User: The target is the abortive infection protein AbiEi from Bifidobacterium, possibly just one domain of it: MGYLPVSEMERRGVSRTEISRFVREAKLEKAAKGLYVSPNAESDPLFELQYRYPKAIFSHETALFLLGEGERAPLTPTITLLQSSGTARLKNEDVTVRKVADNRFTIGLASAITMFGHTVRVYDLERTICDLFRSRSTVDPQDLQSAFQNYMRSAHTDLVKLMNYAREFRLVNVMRPYLEAVMPAWFTGEFIL

The starting design is an 81-residue helical minibinder: MMSLEEFDEKIKRLIKKAFERGASPKMAIIPLDWLALMYIEELEEQEKKGGSSSSSSKEEAAEKVYKILEEFRKEVEEYER

Predicted complex (target, then binder):
């Protein structure tokens, strides 16, 4: 009940002729190149965006929303690309583009289900915290503080994973004051080497 | 830079302080692991500056840091049974 990806149907052995007939008979609409959608289905703009740009991973505020940590969808989605990727094709897309070194691109890669029920690629929560710290000069400091505090209070917190990612991005010292704010009082002042 | 001996003494003091305060074993691990990562980052920075010690000497120091934390983690696991 939704999207018909032509390449996936071909991979499963459905001929181009059979696909064309089904599209015509079911009156499917073209959602993107090689992607059709039922006229009765609601549009899923995040799924369609990632279908058009399959190397893009949802990150930052968009990842928070997709992972159930944000209360509302961001007005403009944020995607992360390889540093080596060109962005010329994205000039007409209403997206915020971030880039990351190619050797760090897959850290924390996961998936989520959109509010319309489709699977998209996203960074997990620990990588998302790191992404927000990496972009801290453009993120509201209160939003950054709140995201970190909400993470630390979550039942699904994996602090070893967070620490390992923070090390990979060289964020250990940057995150220290935020970590100190949620630590027990007996530890106050001990983040000194 | 804090010496390995100074770091070891700091970790042992903090472990003792956490137990004296009745800290949750899980909540005691987090700040100690974070300190260890900060220390390892400083060791790596000294290597990049072209420090006079060999890479095997710096690897030995990092391994002692890891051992200290593993011993503490084993104590925490016993409490979580």

How does it sit on the target?

Reply: It has no reliably predicted position. All structures and outcomes here are computed, not measured, with designs judged at the modelled interface. Changes name binder residues, and each design is compared with the reference, the best so far.

User: What does K17I+A28F+E41M+E44D do?

Reply: It is inferior by the score. These changes in helices 1 and 2 leave the binder unplaced, so no contacts explain the loss.

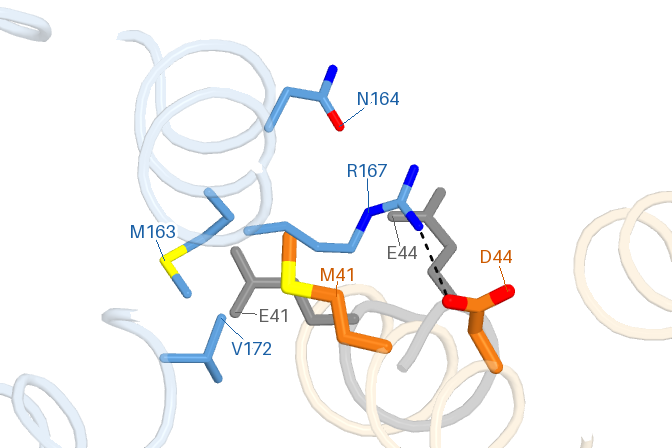
E41M and E44D near target M163, R167 and V172, with the old binder overlaid on the new pose, old side chains gray, new ones orange and target residues blue. Here and below, any dashes link polar atoms that lie close in one sampled model; the text goes by what most predictions agree on, which may be fewer bonds.

User: And R21S+L37E+E42P+E44R?

Reply: Predicted binding is reduced, again without a settled pose. Proline may disturb helix 2, but that is only an inference.

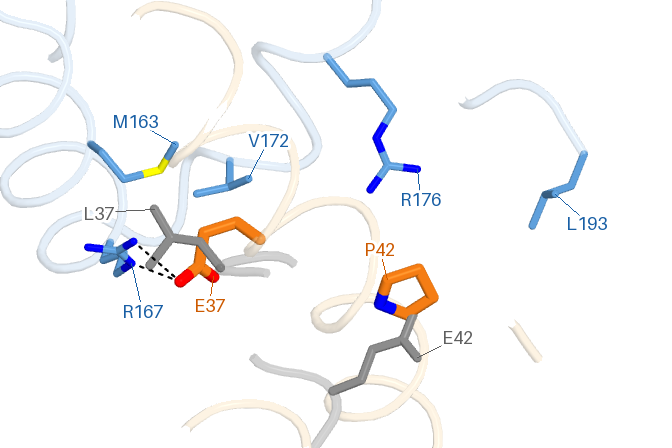
L37E and E42P near target M163, R167, V172 and R176.

User: What about R21K+D33F+M38Y+Y39H?

Reply: This is a predicted loss. The added rings on helix 2 yield no dependable interface to interpret.

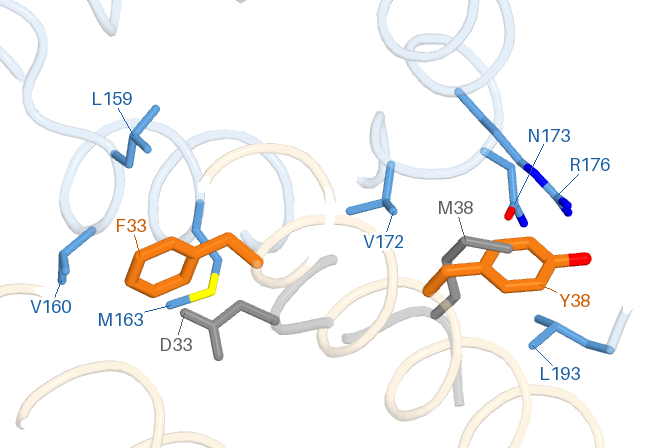
M38Y and D33F near target L159, V160, M163 and R176.

User: How does K17R+W34Y+E42A fare?

Reply: It is far more likely to bind, by the model, and becomes the reference. A defined pose appears. On helix 2, Y34 rests against target L179, E180, M183 and F187 and hydrogen-bonds to E180. Tyrosine suits such a site, offering a ring for nonpolar neighbors and a hydroxyl for an acid. On helix 1, R17 lies against target W186, hydrogen-bonds to its backbone and forms a salt bridge with E190. A42 makes no lasting contact. The changes share the credit.

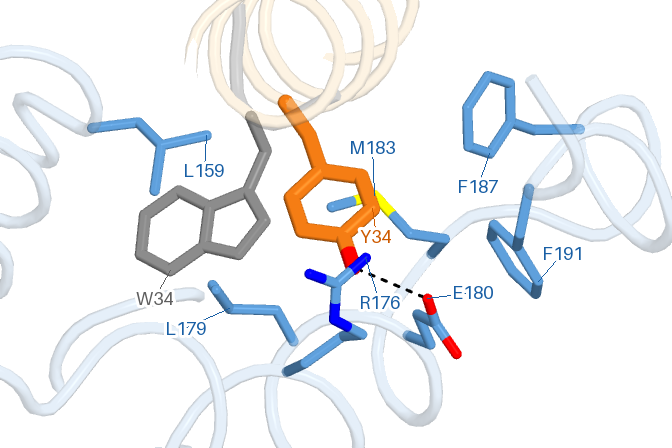
W34Y near target L179, E180, M183 and F187.

User: What happens with L14V+P31M?

Reply: It brings a large predicted gain and is the new reference. L14 touched target W186, F187 and E190, whereas the smaller V14 meets F187 and F191. M31 keeps proline's contacts with target P184, W186 and F187, losing M183. Binder K10 moves its hydrogen bond from the backbone of target E190 to that of F191, which binder R13 now touches too. Helix 1 may fit better, and removing proline may steady helix 2.

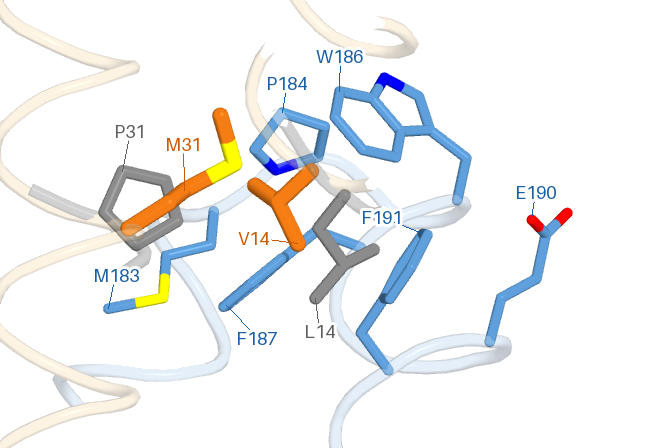
P31M and L14V near target P184, W186, F187 and F191.

User: And R13M+R21V+M31R+Y34I?

Reply: Predicted binding is sharply reduced, and the pose becomes uncertain. In the reference, R13 touches target F191 and R21 touches W186. Plausibly, R31 brings charge to a nonpolar patch while I34 cannot hydrogen-bond to target E180, but neither is tested alone.

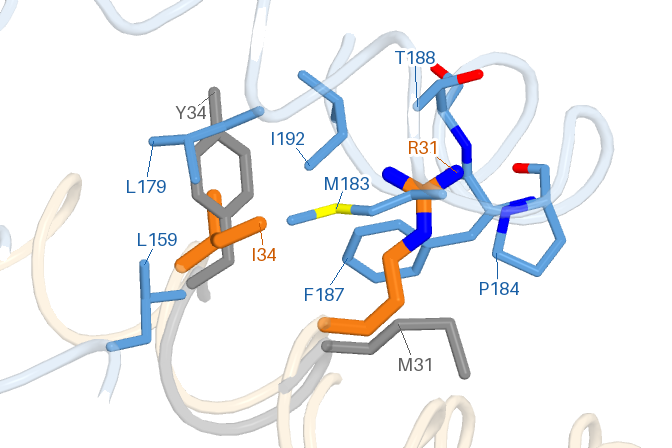
Y34I and M31R near target L179, M183, P184 and F187, with the variant overlaid on the earlier pose.

User: What about R13K+A18E+L37M+M38F?

Reply: It is far inferior by the score, with no trustworthy placement. In the reference, A18 sits against target W186, L37 against L159 and M163, and M38 against I192. A charge at 18 or a ring at 38 could disrupt that fit.

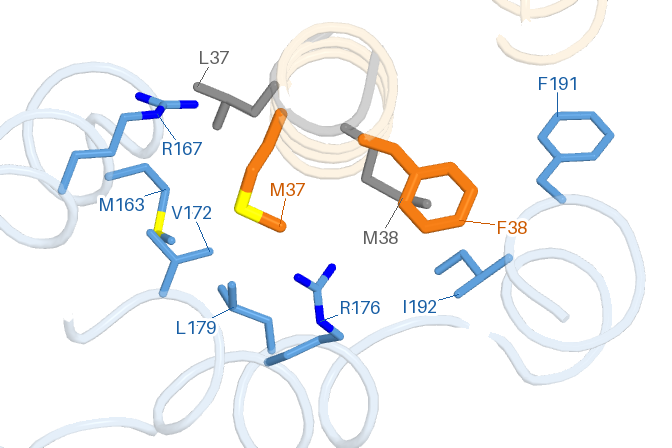
L37M and M38F near target M163, V172, F191 and I192.

User: How does D33A+L37V do?

Reply: It is much less likely to bind, by the model. D33 touched target L159 and V160, but alanine reaches only L159. V37 keeps target M163 and trades L159 for V172 and L179, while binder M38 moves from I192 to R176. Helix 2 seems to shift.

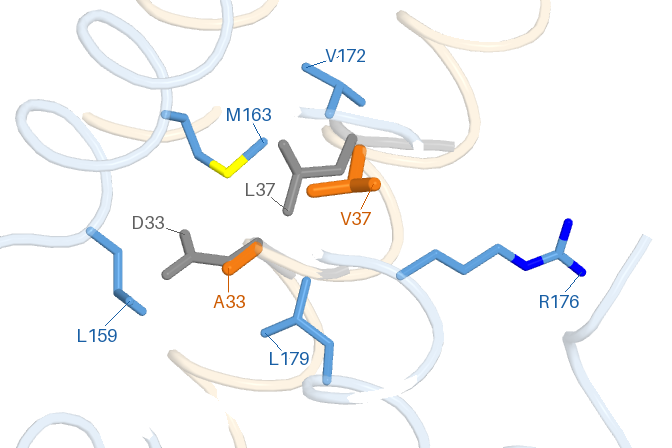
L37V and D33A near target L159, M163, V172 and L179, with the old binder overlaid on the new pose.

User: And L37F+E41H?

Reply: Predicted binding is essentially unchanged, so the reference stays. F37 leaves target L159 but touches M163, R167 and V172. H41 meets target V172, giving up glutamate's salt bridge with R176. The new packing may offset the lost pairing.

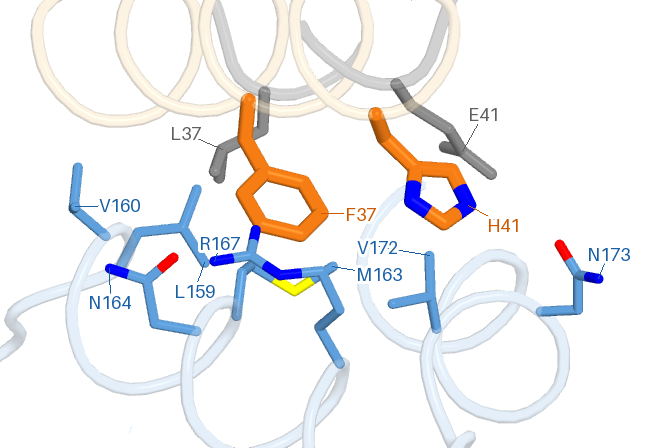
L37F and E41H near target M163, R167 and V172.

User: What does Y34L+E44Q do?

Reply: It gives a large predicted loss. Leucine retains most of tyrosine's nonpolar neighbors but loses target I192 and the hydrogen bond to E180. Q44 drops a faint contact with target R167, and binder K10 and R13 leave F191. Since position 44 was marginal, losing tyrosine is the likelier cause.

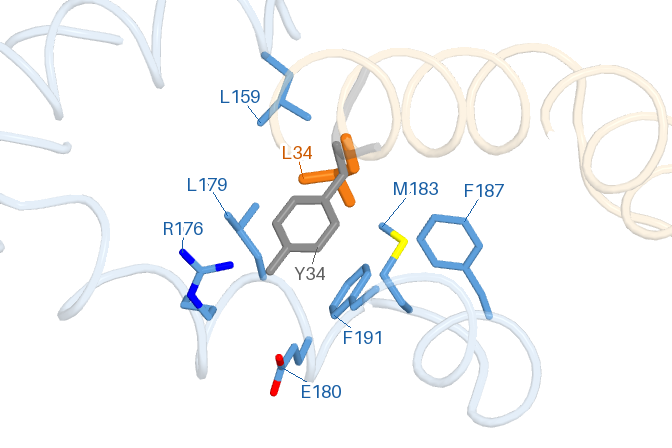
Y34L near target L159, L179, E180 and F187.

User: What about K10F+K26Y?

Reply: Predicted binding is greatly reduced. F10 still touches target F191 but cannot hydrogen-bond to its backbone, and binder R13 loses F191. Y26 keeps lysine's hydrogen bonds to target M152, S154 and T157, loses the one to R153 and packs along that stretch. These contacts do not readily explain so large a drop.

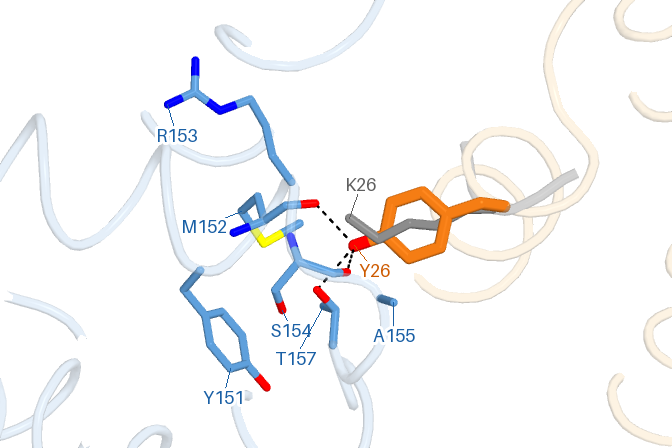
K26Y near target M152, R153, S154 and T157.

User: And R21E+L37V+I40M+K58V?

Reply: It is superior by the score and becomes the reference. E21 touches target W186 as arginine did, and V37 keeps M163 while losing L159. Positions 40 and 58 stay clear of the target. Binder E41 switches its salt bridge from target R176 to R167, and binder D33 nears the like-charged D158. No single cause stands out, but V37 is evidently tolerated, which casts suspicion on D33A in the earlier pairing.

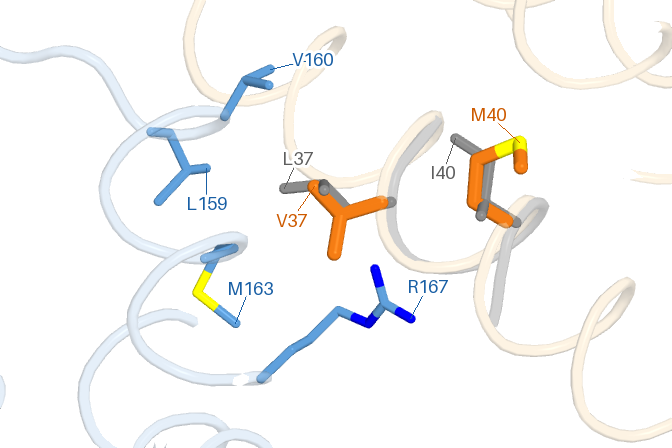
L37V and I40M near target L159, M163 and R167.

User: How does K10Y+D33Y+Y34Q fare?

Reply: It is far less likely to bind, by the model, and has no clear pose. Glutamine lacks the ring that lay among target L179, M183 and F187. The new tyrosines may also crowd target F191, where K10 sat, and L159 and V160, where D33 sat.

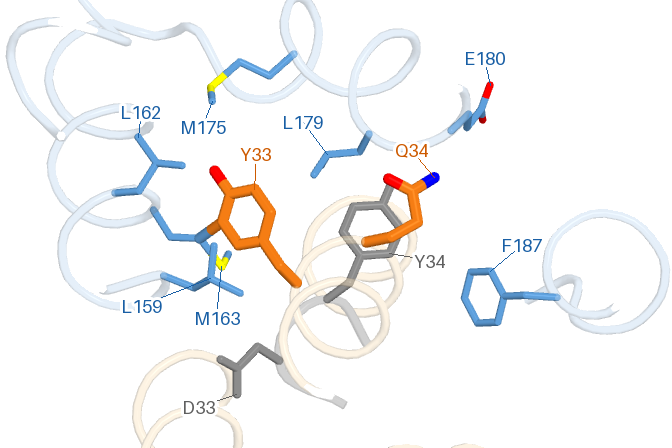
Y34Q and D33Y near target L159, L179, E180 and F187.

User: What about R13E+D33A+F72Y?

Reply: The predicted loss is large. E13 only grazes target F191, and A33 only grazes L159 and M163, abandoning V160. Position 72 in helix 3 stays off the interface. Binder Y34 loses target L159, and binder E41 loses its salt bridge with R167. Removing the charge beside target D158 brings no rescue, perhaps because aspartate's packing matters more.

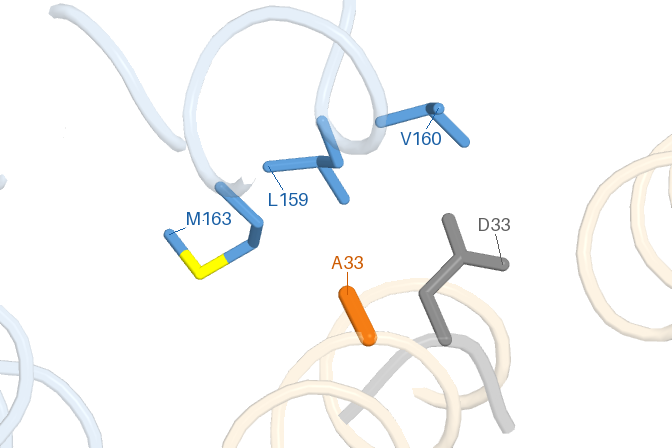
D33A near target L159, V160 and M163.

User: And K10T+I30L?

Reply: The design is about level by the score, and the reference stays. T10 merely brushes target F191, without lysine's hydrogen bond, so that bond appears dispensable here. L30 keeps target M152 and exchanges T157 for L159, remaining a suitable nonpolar partner.

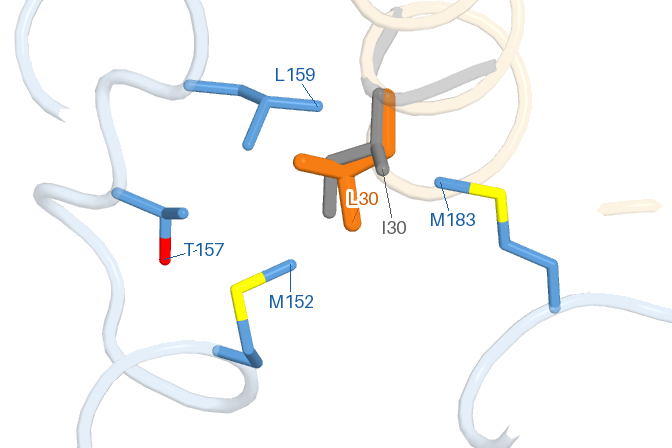
I30L near target M152, T157 and L159.

User: Which design is best overall?

Reply: The one carrying L14V+K17R+R21E+P31M+W34Y+L37V+I40M+E42A+K58V, which has a confidently modelled interface and is far superior to the start by the score: MMSLEEFDEKIKRVIKRAFEEGASPKMAIIMLDYLAVMYMEALEEQEKKGGSSSSSSVEEAAEKVYKILEEFRKEVEEYER

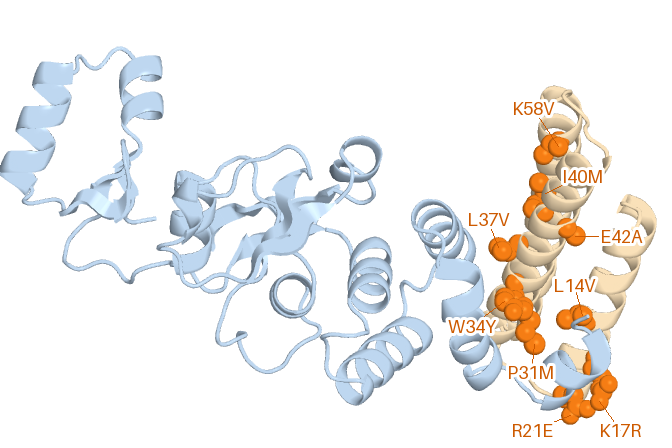
The final complex, with the target pale blue, the binder pale orange and side chains that differ from the start as orange spheres.

User: What does this target want from a binder?

Reply: The predictions favor a nonpolar core with polar contacts around it. Binder Y34 is central, with its ring among target L159, L179, M183, F187 and I192 and a hydrogen bond to E180. Nonpolar V14, A18 and M31 cover the patch formed by target P184, W186, F187 and F191, while M38 meets I192. At the edges, binder R17 pairs with target E190, E41 and E44 pair with R167, and K26 hydrogen-bonds around M152 to T157.

Position 30 accepts isoleucine or leucine, and position 37 accepts valine, leucine or phenylalanine in the combinations seen. The predictions disfavor replacing Y34, D33 or R13, adding charge at 18 or 31, and placing rings at 10, 26 or 38, although each of these cautions rests on designs with several changes.